Researcher: The site on this Spiroplasma GNAT family acetyltransferase mixes oily side chains with lysines and many acidic residues. How does a 67-residue minibinder cover the oily parts while accommodating the charges?

The target is: MEGINFRAVFNVDNKLFFDALLVRKKVFVDEQNVDITEEIDDFDDKAYHVVGYLLNEAVCCARIYSNDNKWYWGRIAVLGKYRGKKIGNKLMDFLKDFSKKELSLHEVYIHAQNYAVNFYEKNGFKKISDVYMDTNIEHVDMKLLIENED

The starting binder is: QPPSPPDSADEVRRSLFRIMIRLWQRLAALARRGGDPRAEYDRFFEMLEEFERLWEEVNEEEYRFFQ

The predicted pose of the binder on its target:
């Protein structure tokens, strides 16, 4: 009985987006040393932003956006003090369900940080590229097929 | 009697939100122009941390009011 509540909102003119930005800053900028000027891009204005709440505290986030006729999950983060509690897996379940039911997607892509590849593989992703560098962190592209059978 | 709605808390939240929306819009516009907006990013995230703190402080005042 974890009591985590996931919400998703399209666009940036909402409190949920600011909650997601703070989670992203704490994880990617403060912890991982991603350059703060590279954390913000043009996709935030045309994305679905997802936040998981324990009570009223935002503890994890993601975003879902389209680029070049492909749909991506990105900015996936769990606050450090909440790791090891399966919150990442619950976030994956929400993202799969939202992508299938709300967006009618059959496949999604990620630019995964290389050290998280095993986590994504356990959630059904397959590698589709070699390792490459982005933001001084190793990445690999991965793809998930979303079943559209009922 | 049922407690009154917290009108001042709603006004504080609306004001905080308007400030953050304006800061986000300035940051997004600068990023689209391709400059190096590092100082503006630093200021934005400092204000974001303060926004989140003040937002929670308003909720705590509402909670104490209903005790």
């Amino acid at each position: 009985m974890e009591g985590i509540n996931f919400r998703a909102v399209f666009n940036v003119d909402n409190k949920l987006f600011f909650d997601a930005l703070l989670v992203r800053k704490k994880v990617f900028v403060d912890e991982q040393n991603v350059d703060i000027t590279e954390e913000i891009d043009d996709f935030d204005d045309k994305a679905y932003h997802v936040v998981g709440y324990l009570l009223n505290e935002a503890v994890c986030c993601a975003r879902i956006y389209s680029n070049d006729n492909k749909w991506y999950w990105g900015r996936i983060a769990v606050l450090g003090k909440y790791r090891g509690k399966k919150i990442g897996n619950k976030l994956m379940d929400f993202l799969k369900d939202f992508s299938k039911k709300e967006l009618s997607l059959h496949e999604v892509y990620i630019h995964a940080q290389n050290y998280a590849v095993n986590f994504y593989e356990k959630n059904g992703f397959k590698k589709i590229s070699d390792v490459y560098m982005d933001t001084n962190i190793e990445h690999v592209d991965m793809k998930l097929l979303i079943e559209n059978e009922d | 009697q049922p407690p009154s709605p917290p009108d001042s808390a709603d006004e504080v939240r609306r004001s905080l939100f308007r400030i953050m929306i304006r800061l986000w819009q300035r940051l997004a516009a600068l990023a689209r122009r391709g400059g190096d907006p590092r100082a503006e990013y630093d200021r934005f995230f400092e204000m974001l941390e303060e926004f989140e703190r003040l937002w929670e402080e308003v909720n705590e005042e509402e909670y104490r009011f209903f005790q």

Modeller: All structures and binding outcomes here are computed predictions, not measurements. The binder starts with two helices against the site, and every mutation is the binder's.

Researcher: Estimate whether W24V+E52W improves, impairs or maintains binding.

Modeller: It likely impairs it greatly, and no reliable pose emerges. In the first helix, W24 lies against target F17, F18, L21 and I40 and hydrogen-bonds to D45. Valine has neither that reach nor a side-chain donor. E52W also removes a salt bridge to target K15, so either mutation could be responsible.

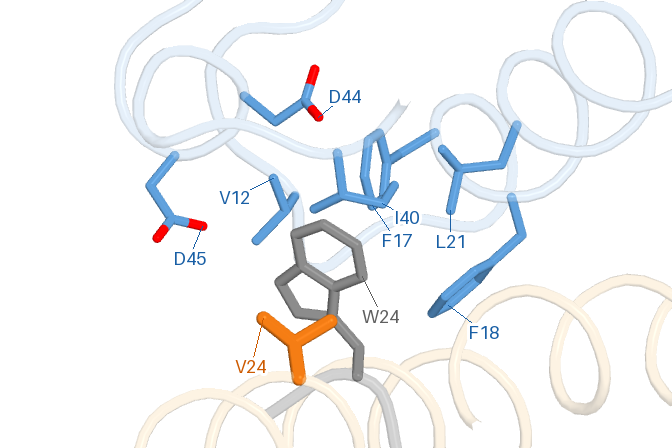
W24V laid onto the earlier pose near target F17, L21 and D45, with the old side chain gray, the new orange and target residues blue. In every panel, a dashed line is a polar contact in that particular model; the text follows the consensus of the predictions, so the two can differ.

Researcher: What's the verdict on A31R+Y41W?

Modeller: Favourable: predicted binding improves, and this becomes the incumbent. A31 has no steady contact, whereas arginine reaches target D42 for a salt bridge and hydrogen-bonds to the I40 backbone. In the second helix, W41 keeps tyrosine's contacts with target I36 and I40 but drops T37. Pairing with an acid plausibly helps, though neither mutation is isolated.

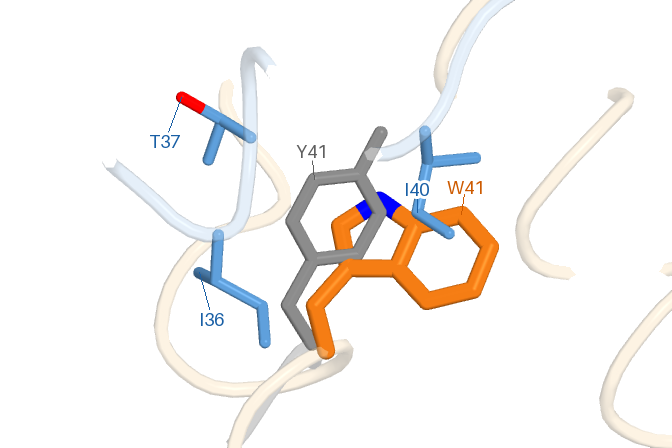
Y41W beside target I36, T37 and I40.

Researcher: Could M20R+I21Y+E52L give a tighter hold?

Modeller: No, the predicted hold is far looser, with no dependable placement. M20 and I21 both touch target F18, so charge and bulk beside that ring may be unwelcome. Leucine also cannot keep E52's salt bridge to target K15.

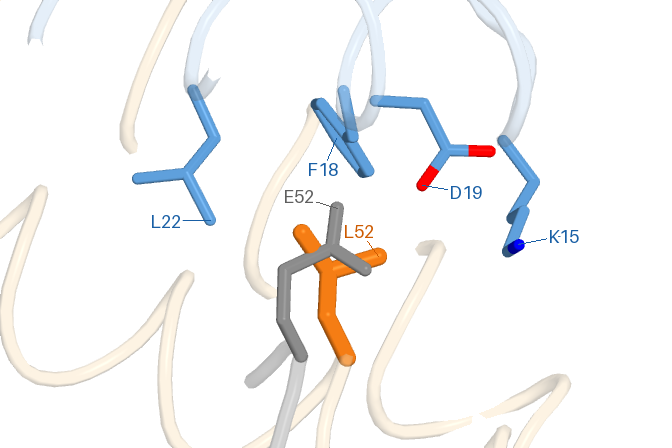
E52L near target K15, D19 and L22.

Researcher: Say whether D36R+D42Q+E49Q hurts or helps binding.

Modeller: It helps in the prediction, and all three carry forward. In the binder's loop, R36 grazes target T37 and E38, where aspartate had no steady contact. Q42 sits more fully against target I36. Q49 gives up a salt bridge to target K25 but escapes repulsion from D30, while binder E52 no longer sits by target K15 or D19. Shedding negative charge may suit this acidic surface.

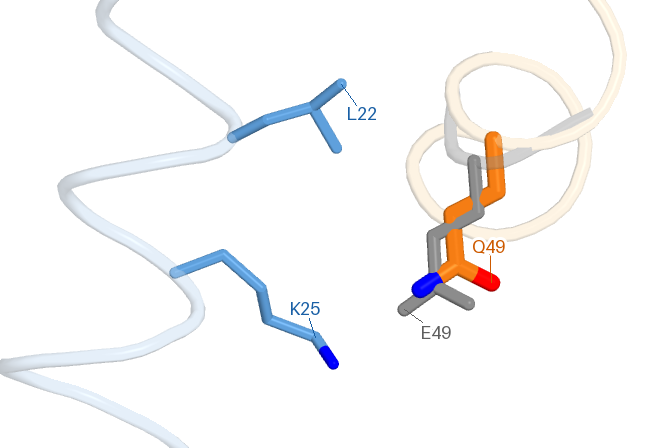
E49Q beside target L22 and K25.

Researcher: Does binding get worse or better with R38A+F51G+E52L?

Modeller: Much worse, most likely, and the pose shifts. A38 loses arginine's salt bridge to target D35. G51 abandons target K15 and F18, and glycine tends to destabilise helices. L52 moves from target L22 to those vacated residues, apparently without compensating.

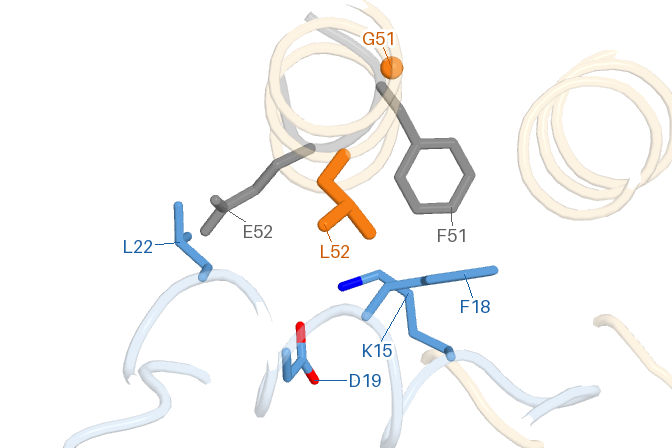
E52L and F51G near target K15, F18 and L22.

Researcher: What do you estimate for R31M+F45L+L48Y?

Modeller: It likely impairs binding severely, leaving the pose uncertain. Methionine cannot form R31's salt bridge. F45 spans target L21, K25, I36 and I40, while L48 nestles against F18, L21 and L22. Shrinking one and enlarging the other could spoil that fit.

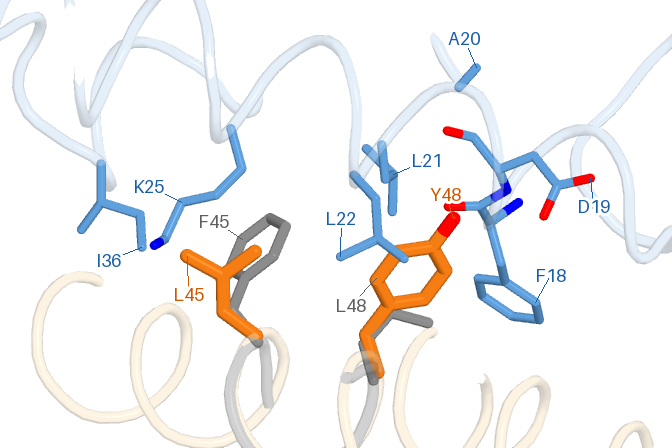
L48Y and F45L laid onto the earlier pose near target F18, L21 and I36.

Researcher: And the verdict on R36K+W41F+F45I?

Modeller: Unfavourable, with much weaker predicted binding and no trustworthy pose. K36 preserves the charge at a light contact. W41 and F45 both cover target I36 and I40, so I suspect that smaller side chains leave those isoleucines poorly buried.

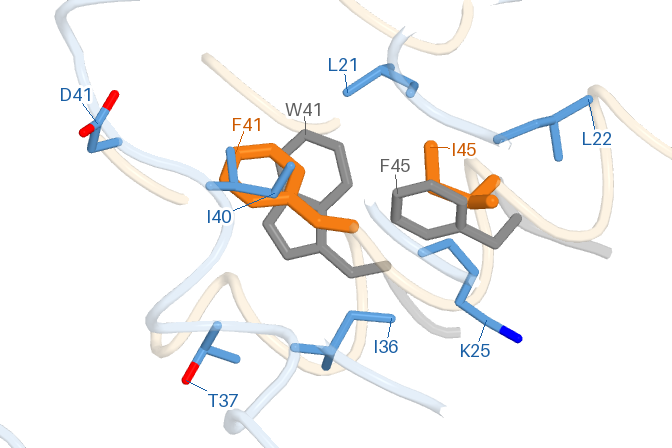
F45I and W41F laid onto the earlier pose near target L21, I36 and I40.

Researcher: Could R31H+L48I tighten the hold?

Modeller: No, a looser hold is predicted. H31 keeps the hydrogen bond to the target's I40 backbone but loses D41 and the D42 salt bridge, as suits a shorter, mostly neutral side chain. I48 retains leucine's partners, although binder F44 loses target L21 and binder E52 approaches the like-charged target D19.

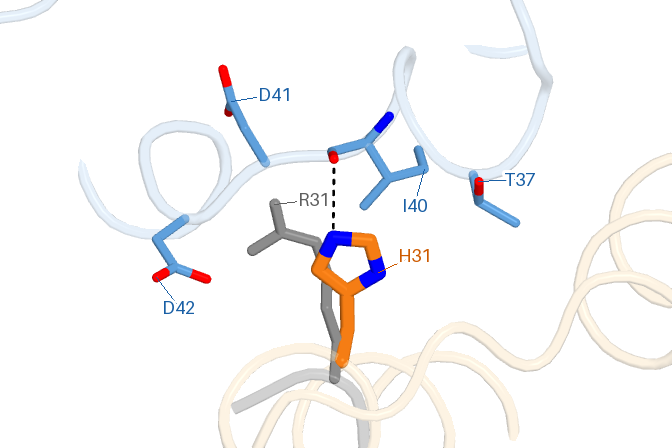
R31H beside target I40, D41 and D42.

Researcher: Does F17V+W24L+W55Y hurt or help?

Modeller: It hurts predicted binding badly. Of W24's broad contacts, leucine keeps only target F17, and the D45 hydrogen bond disappears. Binder V17 merely brushes target N14, K15 and F18, which phenylalanine covered, while Y55 still meets target K15. Position 24 shows the most conspicuous loss, though it isn't isolated.

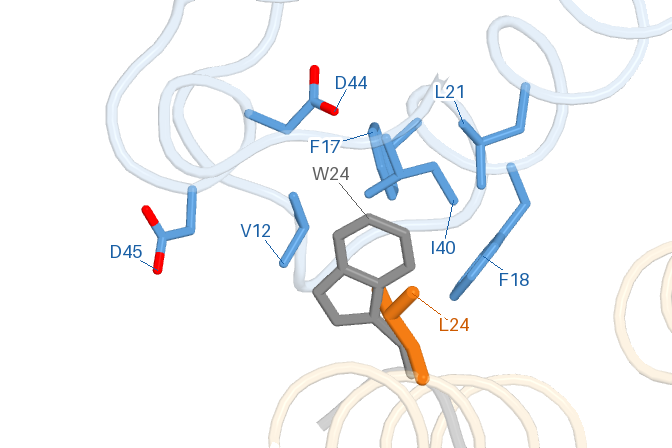
W24L near target F17, L21, I40 and D45.

Researcher: Is binding worse or better with F17L+F44W+E52I?

Modeller: Far worse, most likely. L17 keeps target N14 and F18 but loses D13 and K15. W44 and I52 retain their predecessors' partners, yet binder W24 loses its hydrogen bond to target D45. Extra bulk at 44 might disturb it, but the contacts don't fully explain so large a drop.

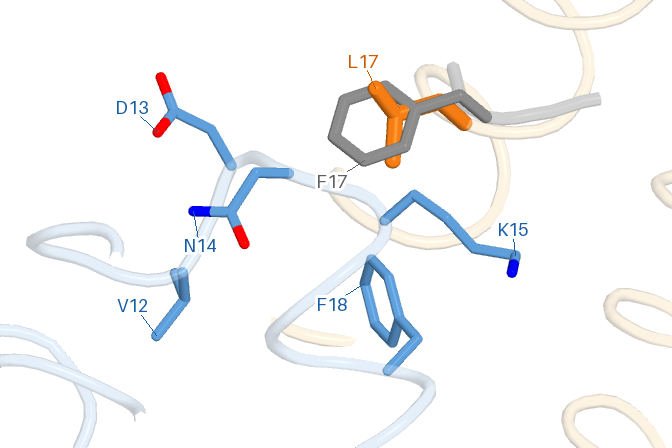
F17L beside target D13, N14, K15 and F18.

Researcher: Estimate the effect of W24N+R31A+W55Y.

Modeller: It likely impairs binding greatly, and the binder finds no convincing position. Asparagine can donate a hydrogen bond but lacks tryptophan's broad nonpolar face. A31 also removes the salt bridge to target D42, and Y55 offers a smaller ring to target K15.

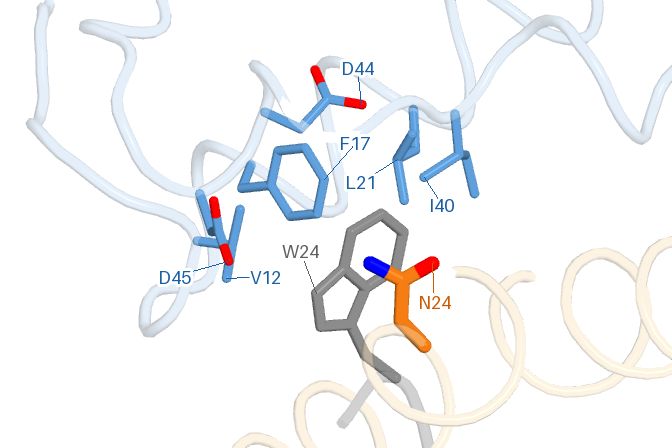
W24N near target F17, L21 and D45.

Researcher: What's the verdict on R38F+F45I?

Modeller: Strongly unfavourable in the prediction, with the pose unresolved. Phenylalanine cannot replace R38's charge pairing with target D35. Isoleucine, branched near the backbone, probably cannot span target L21, K25, I36 and I40 as F45 does.

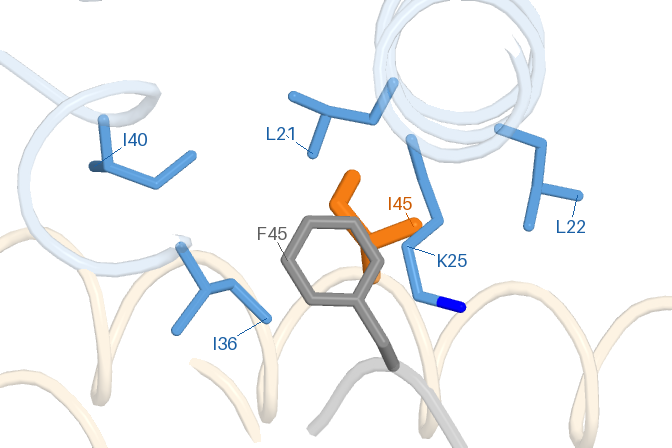
F45I laid onto the earlier pose near target L21, K25, I36 and I40.

Researcher: Could W24V+A28N+F44Y strengthen the hold?

Modeller: No, the predicted hold is far looser, without a credible pose. Valine again removes W24's ring and donor. Y44 adds a hydroxyl where phenylalanine meets the oily target F18 and L21. A28 only grazes target D45, and what asparagine does there remains unclear.

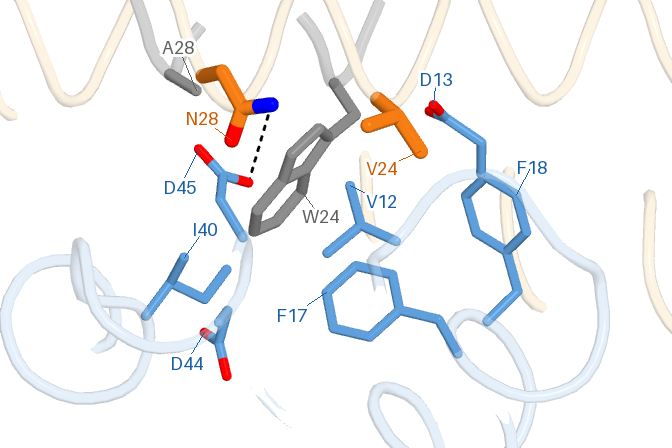
W24V and A28N near target F17, D44 and D45.

Researcher: Say whether F17V+I21S+A28Q hurts or helps.

Modeller: It helps predicted binding, giving a new incumbent. Q28 hydrogen-bonds to target D45 and the D41 backbone, beyond alanine's reach. Binder R32 gains a salt bridge to target D42, although R31 loses its backbone hydrogen bond. V17 keeps target N14 and K15 but releases D13 and F18, and S21 only skims isoleucine's former partners, V12 and F18. The new polar bonds may outweigh the lost packing. F17V also appears in an earlier, much weaker candidate, so its companions evidently matter.

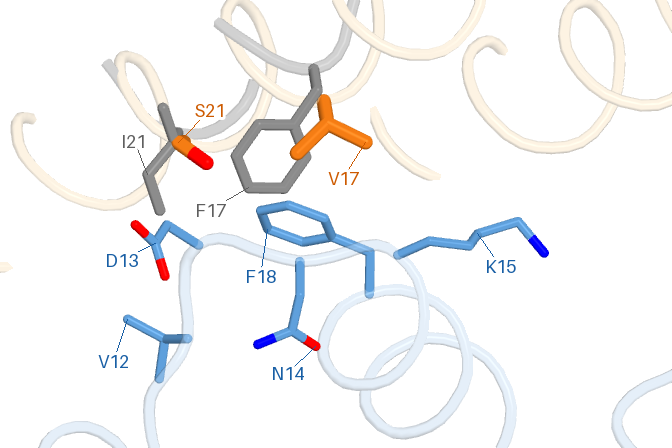
F17V and I21S near target V12, N14, K15 and F18.

Researcher: Does W24L+L48I+Q49E make binding worse or better?

Modeller: Much worse, most likely. L24 touches target V12, D13 and F18, giving up tryptophan's contacts with F17, L21, I40, D44 and D45. Binder Q28 also loses its bond to target D45, suggesting that W24 supports its neighbours. I48 keeps leucine's partners, and E49 touches target L22 without regaining the K25 salt bridge.

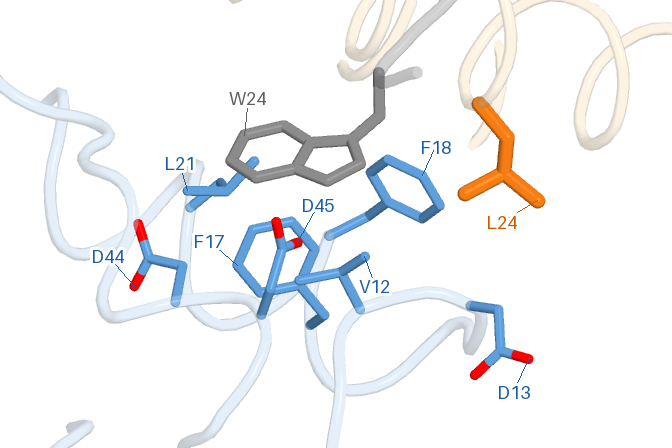
W24L near target V12, F18 and D45.

Researcher: What's your estimate for Q28K+R36Q+L48R?

Modeller: It likely impairs binding greatly. K28 trades glutamine's hydrogen bonds for a salt bridge to target D45, and Q36 loses arginine's bond to the target's T37 backbone. R48 pairs with target D19 but leaves L21 and approaches the positive K15. New salt bridges apparently cannot offset these losses, perhaps because charge fits poorly at leucine's oily site.

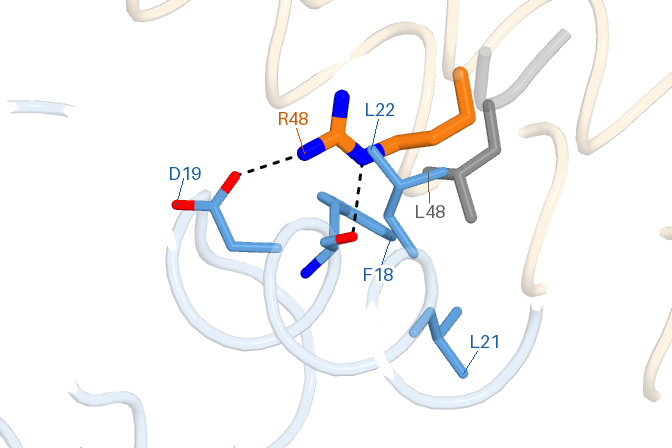
L48R beside target F18, D19, L21 and L22.

Researcher: And the verdict on R32H+F44V+L48K?

Modeller: Unfavourable: predicted binding is far weaker, with no settled pose. Histidine is unlikely to sustain R32's salt bridges to target D42 and D45. V44 offers target L21 less surface, and K48 brings charge to the same oily patch.

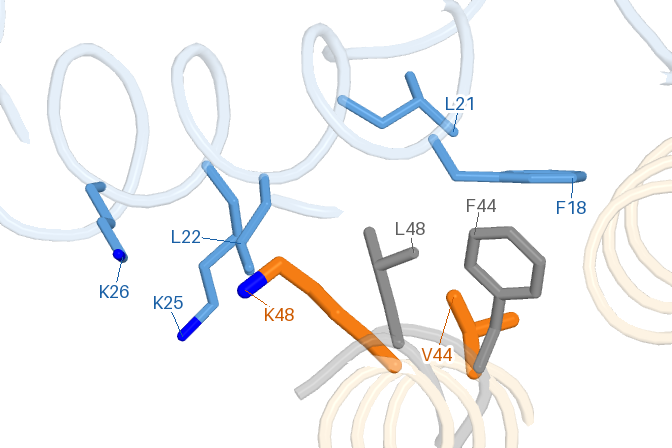
L48K and F44V laid onto the earlier pose near target F18, L21 and L22.

Researcher: Could S21I+W24K+R31T give a tighter hold?

Modeller: No, a far looser one is predicted, and the placement is unreliable. I21 restores the starting residue, but threonine removes R31's salt bridge to target D42. Lysine might pair with target D45, yet it lacks W24's flat surface for target F17, L21 and I40.

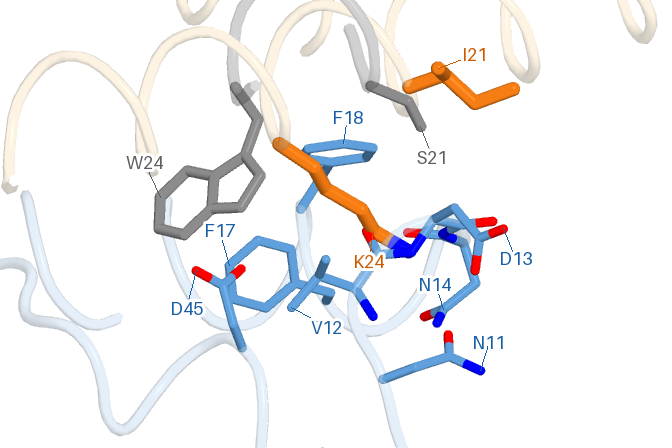
W24K and S21I laid onto the earlier pose near target V12, F17 and D45.

Researcher: Which design comes out best?

Modeller: The incumbent, carrying A31R+Y41W, D36R+D42Q+E49Q and F17V+I21S+A28Q. Its predicted binding is far better than the start's, with a confidently modelled interface.

Its sequence is: QPPSPPDSADEVRRSLVRIMSRLWQRLQALRRRGGRPRAEWQRFFEMLQEFERLWEEVNEEEYRFFQ

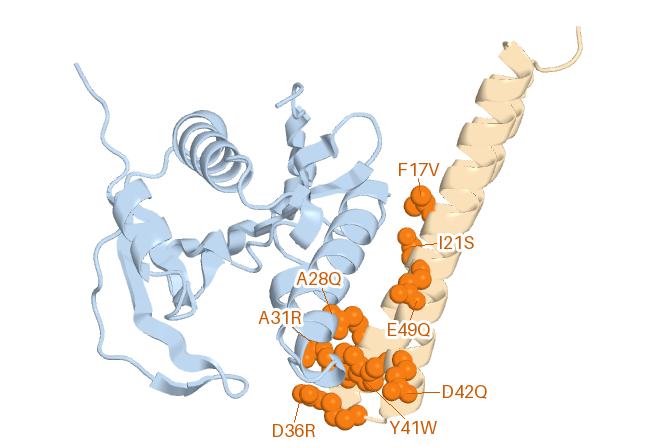
The final complex, with the target pale blue, the binder pale orange and side chains that differ from the start as orange spheres.

Researcher: What does this target want from a binder?

Modeller: The predictions favour an oily centre with polar partners along the acidic edge. Binder W24 serves both, covering target F17, L21 and I40 while hydrogen-bonding to D45. Aromatics at binder 41, 44, 45 and 51, with leucine at 48, cover target F18, L21, L22, I36 and I40. Binder positions 17 and 21 can be small.

At the edge, they favour arginines at binder 31 and 32 for target D42, at 38 for D35 and at 36 for the T37 backbone. Glutamine suits binder 28, with neutral amides replacing the acids at 42 and 49.

They disfavour replacing W24, shrinking F45, putting charge at binder 48 or removing the arginines' salt bridges. Because every candidate combines mutations, each preference is an inference.